The starting design was a 123-residue nanobody modelled against a deazaflavin-dependent oxidoreductase of the nitroreductase family, from an Anaerolineales bacterium. All complexes described here were computed, and every binding outcome is a prediction drawn from them, not a measurement. Numbering runs sequentially along each chain and follows no antibody scheme.

Target sequence: MEQQLDEGLKQDRTIDITTIGRTTGAKRRIEIWFFNIDGRIYITGSPGTRGWYANMLANPKITFHLKCTVRGDIPGRAYPVTDTKERQRVLLAIFDELDGDRDLDMWITRSPLVEVDPCMDKVEIC

Starting nanobody: QVQLQESGGGLVQAGSSLRLACAATGSGFSDLHLGWYRQAPGKQRGMVAIIRHNGYREYADSVKGRFTISRDNAKNTVYLQMNSLKPEDTATYYCHARNPRVYLLPLEERDYWGQGTQVTVSS

A model of the two together, with the target as the first chain:
Amino acid sequence: MEQQLDEGLKQDRTIDITTIGRTTGAKRRIEIWFFNIDGRIYITGSPGTRGWYANMLANPKITFHLKCTVRGDIPGRAYPVTDTKERQRVLLAIFDELDGDRDLDMWITRSPLVEVDPCMDKVEIC
Amino acid sequence: QVQLQESGGGLVQAGSSLRLACAATGSGFSDLHLGWYRQAPGKQRGMVAIIRHNGYREYADSVKGRFTISRDNAKNTVYLQMNSLKPEDTATYYCHARNPRVYLLPLEERDYWGQGTQVTVSS
Repeated sequence: MEQQLDEGLKQDRTIDITTIGRTTGAKRRIEIWFFNIDGRIYITGSPGTRGWYANMLANPKITFHLKCTVRGDIPGRAYPVTDTKERQRVLLAIFDELDGDRDLDMWITRSPLVEVDPCMDKVEIC
Repeated sequence: QVQLQESGGGLVQAGSSLRLACAATGSGFSDLHLGWYRQAPGKQRGMVAIIRHNGYREYADSVKGRFTISRDNAKNTVYLQMNSLKPEDTATYYCHARNPRVYLLPLEERDYWGQGTQVTVSS
């Protein structure tokens, strides 16, 4: 189970996540991409405001719902990546995995970017 | 492999300050998330404060504004400065380290716990 979940986190891209609504406290489930960059898990989006990002800033608890390589739910905590040099390094690595051209400077300055710490079966420390 | 040793606990009066330290041995300290958790008798262990590998800090609501977590990567040490202590803060405080990287590692190689240090706050 845990090794299969690790393999999903290592290989998959498309996932559902559940966040806690900033205003309502209600669970919000959406489909999104995640990126495993050298063992660290990231979520980003195009420049601009995003509801999932606002939710994560207000409450860092999320759930990954793996649905490709393996099906399973992984609790985790998300926190923003705000340092410009770290954002550049991570976004360049993400862009290397994607097709198409993107405005790197716009993404460094305006895109939401979070790192996720998956808790596996350690719910008490999440 | 990481080993953790807490120090700085004790018996203090309400309103006092105390500083916990947790020294780590082993490699890779700067890559780890570090934290302090506490457990009072009959209660579950709960998060007090976390400091991520990149310095991002998070606190339990009950300690915000009173406690400060910090790390010194040169000394392989994480600290918890506890100000304005209350009797409700009485607990065993545990140092925790976590490797956030998603690798095929056994559970005992991802999470490390200290033995705990007692903090008792008298009224």

The binder lay across several target strands and their adjoining loops. In CDR1, Asp31 formed a salt bridge with target Arg40, while His33 and CDR2 gathered around target Tyr79. From CDR3, Arg98 paired with target Asp117, Arg101 and Val102 held the target's Asp38–Gly39 loop, and Arg110 reached target Asp6. Framework residues Tyr37 and Trp113 rested against Ile125 in the target's tail. Each variant was made from the best design so far, called the template, and compared with it.

The first variant, Y103F/D111N in CDR3, was more likely to bind, by the model. Tyr103 had rested on target Gly39, which Phe103 only grazed. Asp111 had lain against target Lys122, whereas Asn111 brushed Asp121 and Val123. Removing a negative charge near the acidic tail may have helped, but neither mutation was tested alone here. This variant became the template.

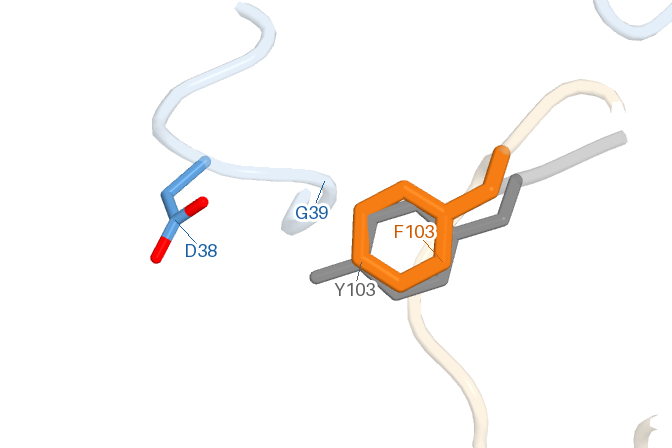
Y103F beside target Asp38 and Gly39, with the old side chain gray, the new one orange and target residues blue, as in all the close-ups. The close-ups each come from a single predicted structure, whose polar contacts are dashed; the discussion ignores those that don't recur across predictions.

R57I/F103Y/E109N raised the predicted likelihood of binding. Restoring the hydroxyl at binder position 103 gave a hydrogen bond to target Asp38 and renewed the packing on Gly39. Positions 57 in CDR2 and 109 in CDR3 had no lasting contact with the target before or after, so the visible gain was at Tyr103, although the credit could not be divided. All three were carried forward.

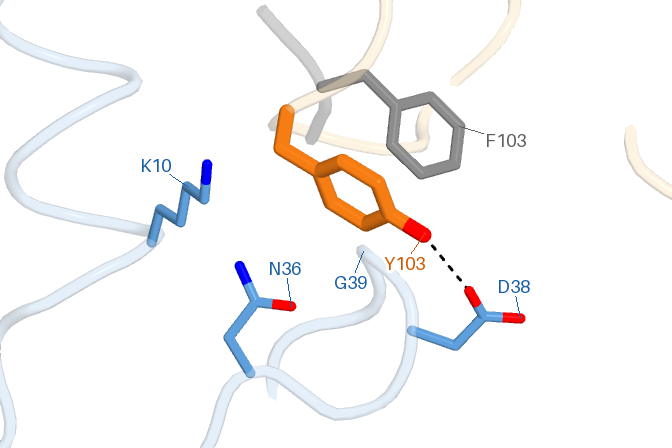
F103Y with target Lys10, Asn36, Asp38 and Gly39.

With N54S/R110Y/N111D, modelled binding became far less likely, and the binder could not be placed reliably. In the template, Asn54 of CDR2 hydrogen-bonded to target Glu115, Arg110 paired with Asp6, and Asn111 skimmed Asp121. Removing a positive charge and adding a negative one plausibly suited this acidic surface poorly, though no single mutation could be blamed.

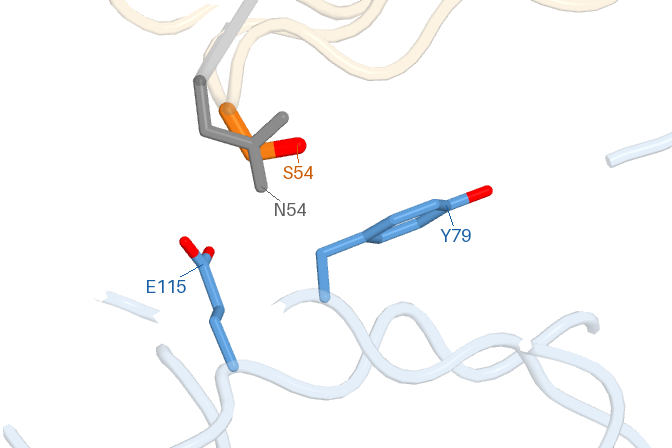
N54S near target Tyr79 and Glu115, with the variant overlaid on the template's pose.

H33F/R101Q/Y103F was also much less likely to bind in the model, and had no dependable pose. It removed the groups behind three polar links: His33 to target Asp117, and both Arg101 and Tyr103 to target Asp38. Phe103 had been accommodated earlier, which directed suspicion toward the other two mutations or the combination.

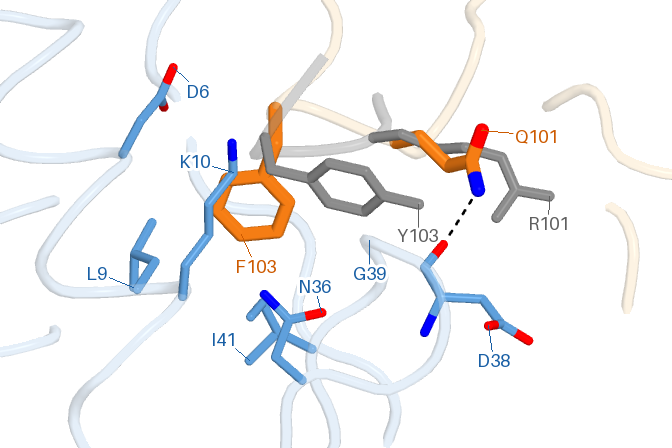
Y103F and R101Q with target Asp6, Leu9, Lys10, Asn36, Asp38, Gly39 and Ile41.

For I50T/Y56F/R101N, the predicted chance of binding fell sharply. Asn101 kept the hydrogen bond to the backbone of target Asp38, but lost arginine's salt bridge to that residue and its packing on Arg40. In CDR2, Phe56 still lay on target Tyr79 and Pro80 but could not hydrogen-bond to the Pro80 backbone, and Thr50 gave up a faint contact with Cys126. Binder Val102 also left target Asp6 and Leu9, and the Arg110 salt bridge disappeared, suggesting that CDR3 had shifted.

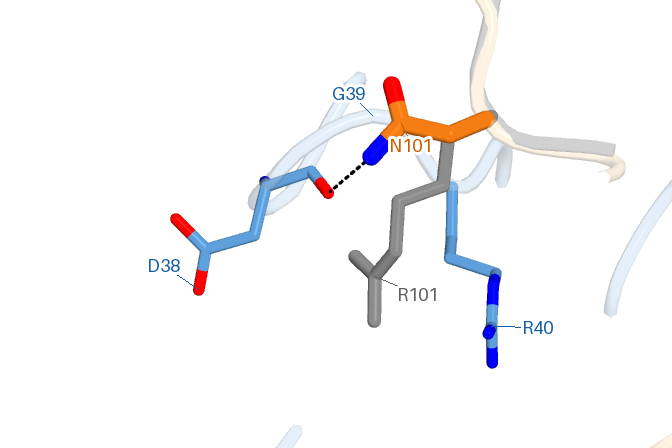
R101N with target Asp38, Gly39 and Arg40.

P100A left the predicted likelihood of binding about the same. This CDR3 proline only brushed target Gly39 and Asp117, and alanine was similarly peripheral, near Gly39 and Arg40. The loop apparently did not depend on proline's rigidity. The template kept Pro100.

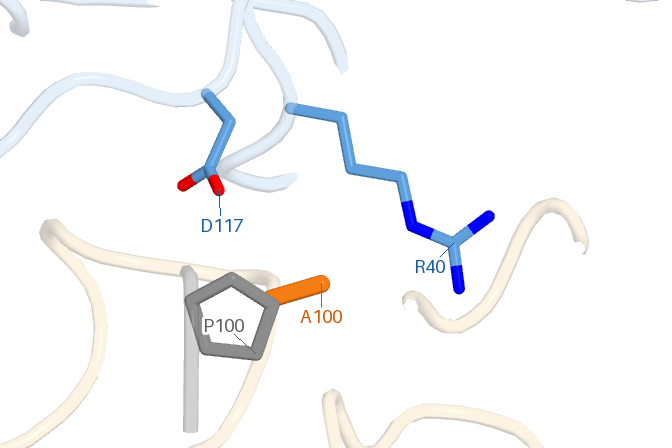
P100A near target Arg40 and Asp117.

The model judged H53Y, in CDR2, less likely to bind. Like histidine, tyrosine packed on target Arg40 and Glu115 and hydrogen-bonded to Glu115, so its own contacts did not explain the decline. The larger ring may have disturbed its neighbours: binder Arg52 exchanged a hydrogen bond to target Tyr79 for a salt bridge with Glu115, and Asn54 lost its bond to Glu115.

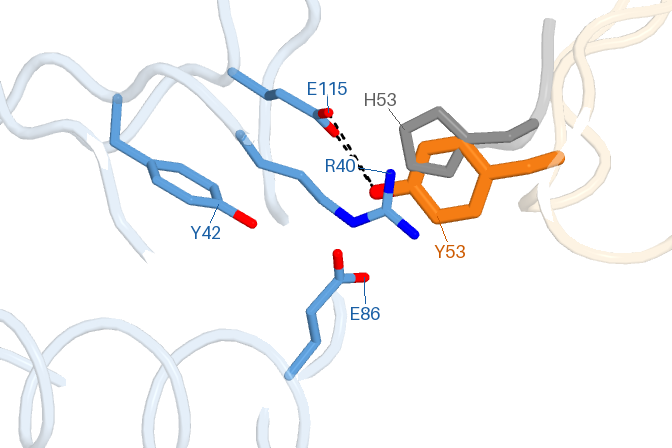
H53Y among target Arg40, Tyr42, Glu86 and Glu115.

R101G alone made binding far less likely by the model, which found no convincing pose. Arg101 had bonded to both the side chain and backbone of target Asp38 and had lain along Gly39 and Arg40. Glycine offered no side chain and probably loosened the loop. This isolated position 101 as important and made it a likely contributor to the setbacks with glutamine and asparagine.

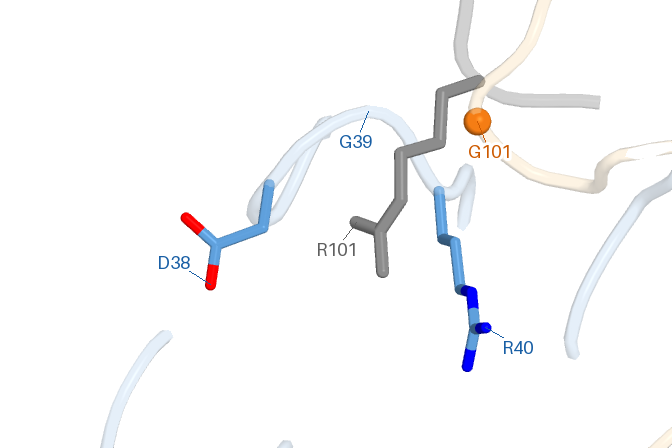
R101G with target Asp38, Gly39 and Arg40.

Y103L was about as likely to bind as the template, according to the model. Leucine lost tyrosine's hydrogen bond to target Asp38 and its packing on Gly39, making only glancing contact with Asp6 and Lys10. That bond thus seemed dispensable, a reason for caution in crediting Tyr103 with the earlier gain. The mutation was not kept.

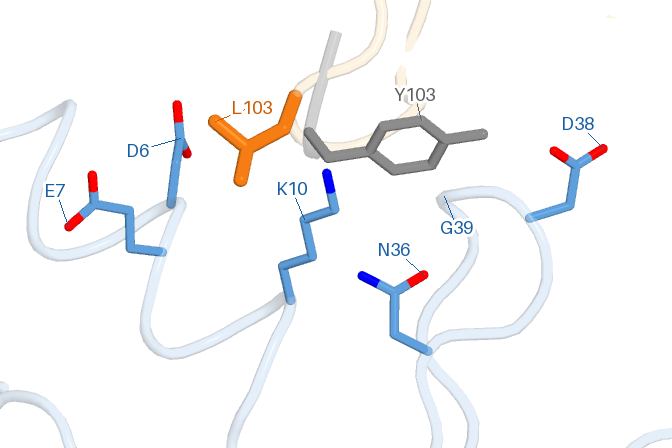
Y103L with target Asp6, Glu7, Lys10, Asn36, Asp38 and Gly39.

I50L/H96I/L107F lowered the modelled likelihood of binding steeply and left the pose uncertain. In the template, Ile50 grazed target Cys126, His96 at the base of CDR3 had no persistent target contact, and Leu107 rested on target Asp121. These few contacts did not account for so large an effect, although crowding by phenylalanine or altered support for the loops was possible.

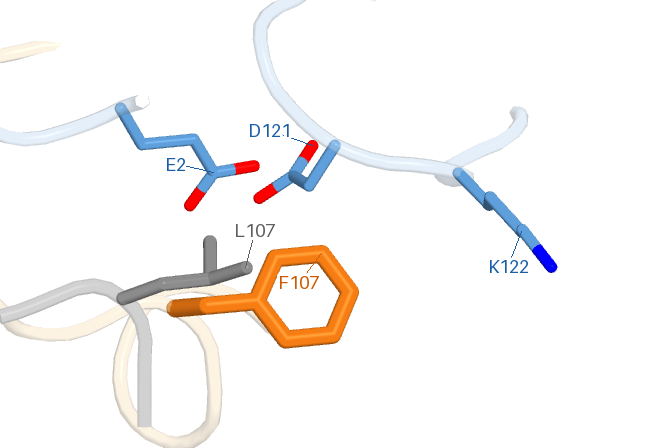
L107F near target Glu2, Asp121 and Lys122.

N54T/V102L was likewise predicted to be far less likely to bind, with no reliable placement. Val102 had nestled against target Asp6, Leu9 and Ile41 while its backbone hydrogen-bonded to that of Gly39. A longer leucine might have overfilled this site and displaced the backbone. However, the variant also replaced Asn54, which had bonded to target Glu115, so the cause remained open.

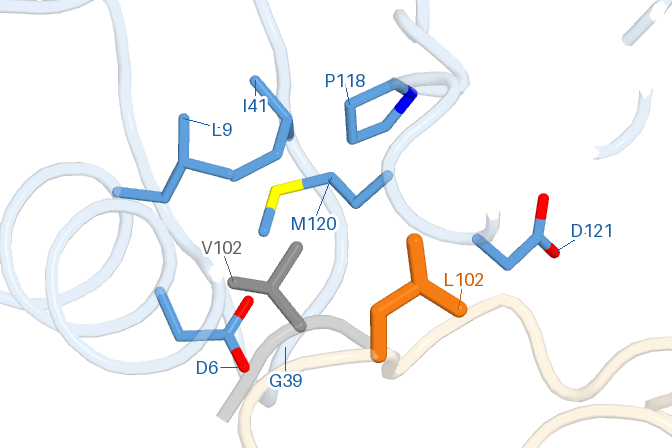
V102L among target Asp6, Leu9, Gly39, Ile41, Pro118, Met120 and Asp121.

R52T, in CDR2, improved the predicted chance of binding. Arg52 had a salt bridge with target Asp117 and a hydrogen bond to Tyr79, but it also sat close to the like-charged Arg77. Threonine simply packed on Tyr79. Binder His33 now packed there too, while framework Tyr37 met target Ile125 and Arg45 paired with Glu124. Hydrogen bonds from binder His33, Asn54 and Tyr56 were lost, so relief of repulsion and a better overall fit seemed to outweigh several polar links. This became the template.

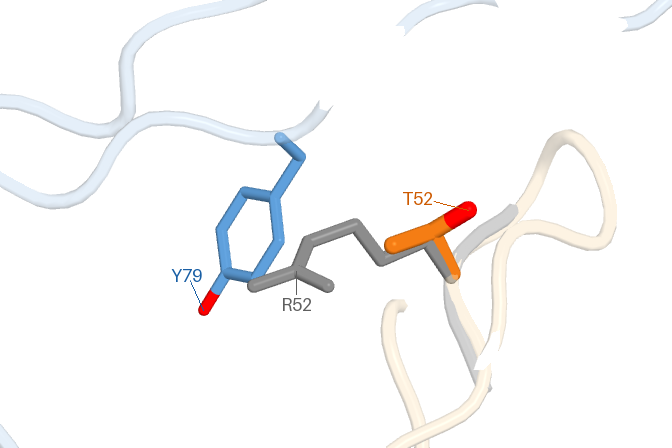
R52T at target Tyr79, with the previous binder overlaid on the variant's pose.

N54S, now on its own, was more likely to bind in the model and was carried forward. Asn54 had by this point come to rest on target Glu86, and serine did the same, so the contacts offered no clear reason. The smaller side chain may have fitted more easily. Its earlier appearance in an unfavorable triple variant, on a different template, had been a poor guide to its effect here.

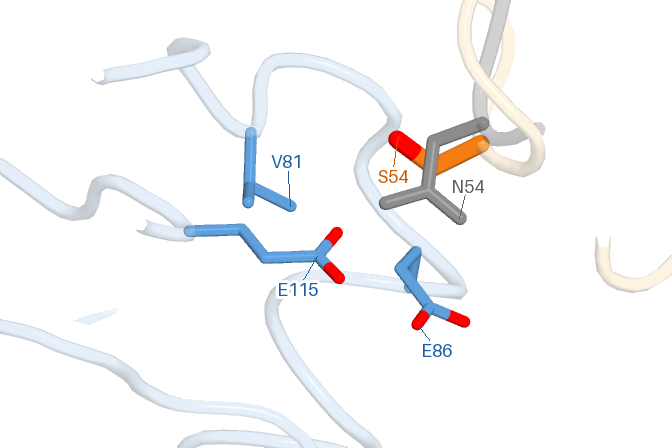
N54S with target Val81, Glu86 and Glu115.

Y56Q/R98E/P100A made predicted binding much less likely, and no trustworthy pose emerged. Tyr56 had packed on target Pro80 and Pro100 on Asp117, while Arg98 bridged both Asp117 and Asp121 and lay on Ile125. Placing glutamate between two aspartates was the most plausible cause, since it would turn attraction into repulsion, but the lost aromatic ring could also have mattered.

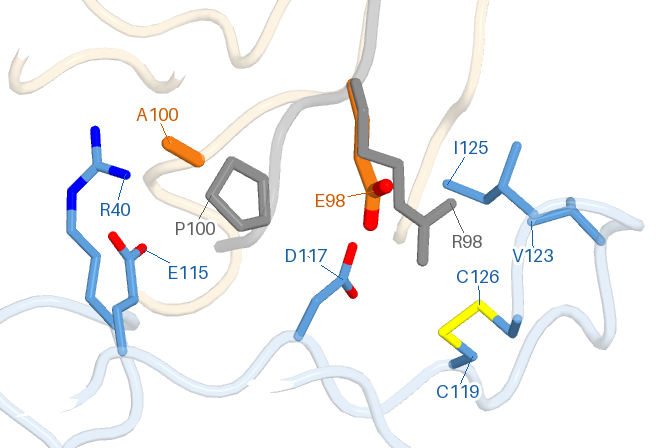
R98E and P100A with target Arg40, Glu115, Asp117, Cys119, Val123, Ile125 and Cys126, the variant overlaid on the template's pose.

L104N made little difference to the modelled likelihood of binding. This CDR3 leucine had only skimmed target Asp38 and Gly39, and asparagine made no lasting contact. Binder Arg110 gained links to target Asp117 and the Pro118 backbone without evident benefit. The template stayed unchanged.

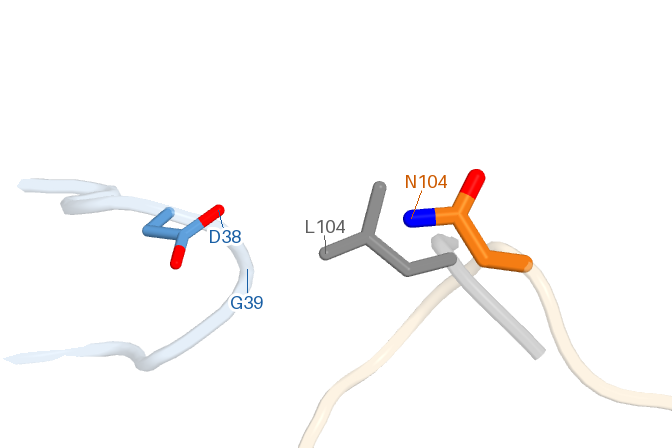
L104N near target Asp38 and Gly39.

By the model, D31E/R101K/L104V was more likely to bind. Glu31 kept a backbone hydrogen bond to target Arg40 but lost aspartate's salt bridge. Lys101 still packed on Gly39 and Arg40, despite the latter's like charge, and gave up arginine's hydrogen bond to the Asp38 backbone. Val104 had no steady hold on the target. These losses did not explain the improvement, but lysine's acceptance suggested that position 101 needed a long, positive side chain more than arginine itself. All three entered the template.

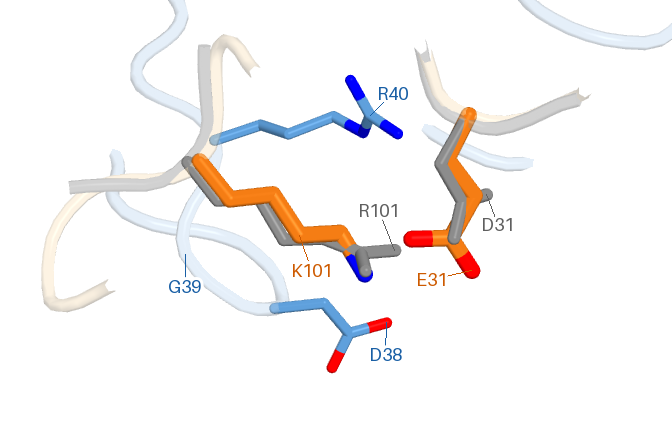
R101K and D31E with target Asp38, Gly39 and Arg40.

On this template, P100A again left predicted binding essentially as likely as before. Proline had lightly touched target Gly39, Arg40, Glu115 and Pro118, whereas alanine settled on Asp117. The position appeared to tolerate either residue, and proline was retained.

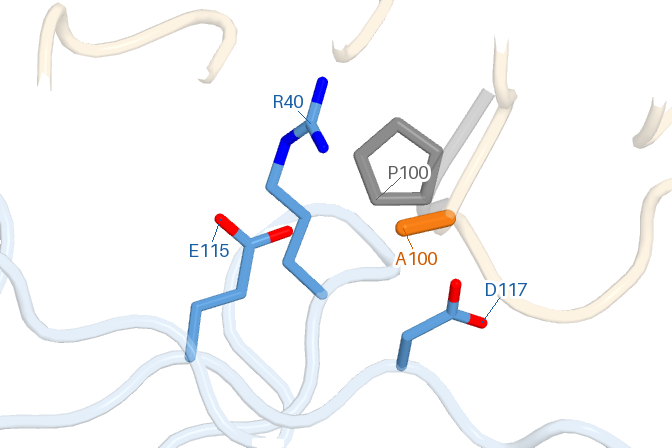
P100A with target Arg40, Glu115 and Asp117.

R98N reduced the modelled likelihood of binding. Asparagine kept the contact with target Ile125 and hydrogen-bonded to Lys122, but both salt bridges, to Asp117 and Asp121, were gone. Together with the glutamate variant, this suggested that the acidic pair favored a positive partner, for which new neutral contacts did not compensate. Arg98 was kept.

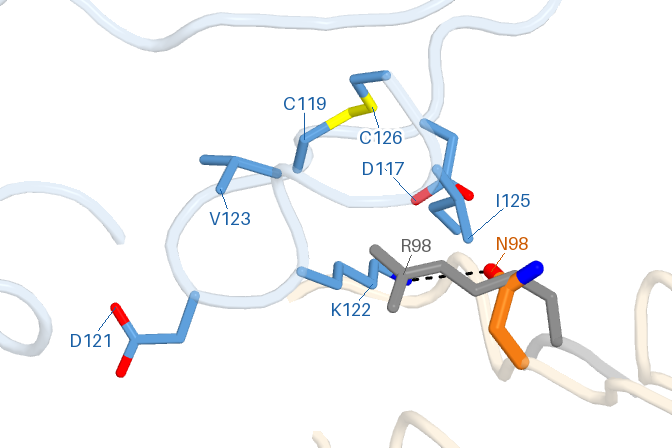
R98N with target Asp117, Cys119, Asp121, Lys122, Val123, Ile125 and Cys126.

The best design overall carried D31E/R52T/N54S/R57I/R101K/L104V/E109N/D111N. It was far more likely to bind than the starting nanobody, by the model, and its interface was predicted with confidence.

Final nanobody: QVQLQESGGGLVQAGSSLRLACAATGSGFSELHLGWYRQAPGKQRGMVAIITHSGYIEYADSVKGRFTISRDNAKNTVYLQMNSLKPEDTATYYCHARNPKVYVLPLENRNYWGQGTQVTVSS

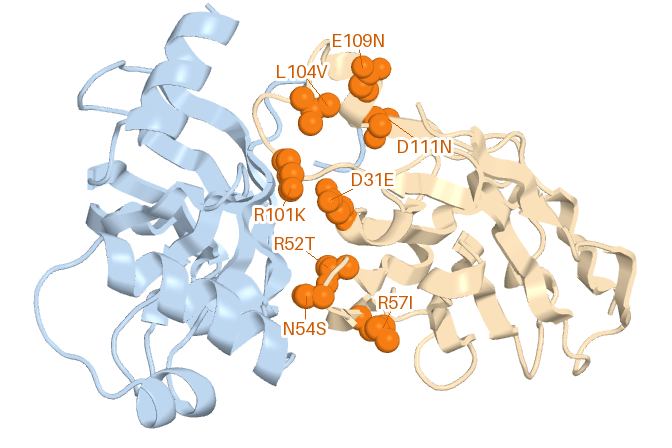
The whole final complex, with the target pale blue, the binder pale orange and side chains that differ from the start as orange spheres.

For this target, the predictions favor a binder anchored by CDR3, with arginine at 98 between target Asp117 and Asp121 and a long, positive residue at 101 along Gly39 and Arg40. Valine at 102 appears well suited to packing on target Leu9, Ile41 and Pro118 while pairing its backbone with Gly39, although it was never changed alone. In CDR2, they favor a small, neutral threonine at 52 against target Tyr79, histidine at 53 by Arg40 and Glu115, and serine at 54 by Glu86. The best model also used Tyr56 on target Pro80, Glu58 against Arg77, and framework Tyr37, Arg45 and Trp113 on the Glu124–Ile125 tail. Binder positions 100, 103 and 104 look tolerant of substitution. The predictions argue against removing the positive charge at 98 or 101, enlarging His53 to tyrosine, or placing arginine at 52 beside target Arg77, and more tentatively against a bulkier residue at 102 or an acid at 111.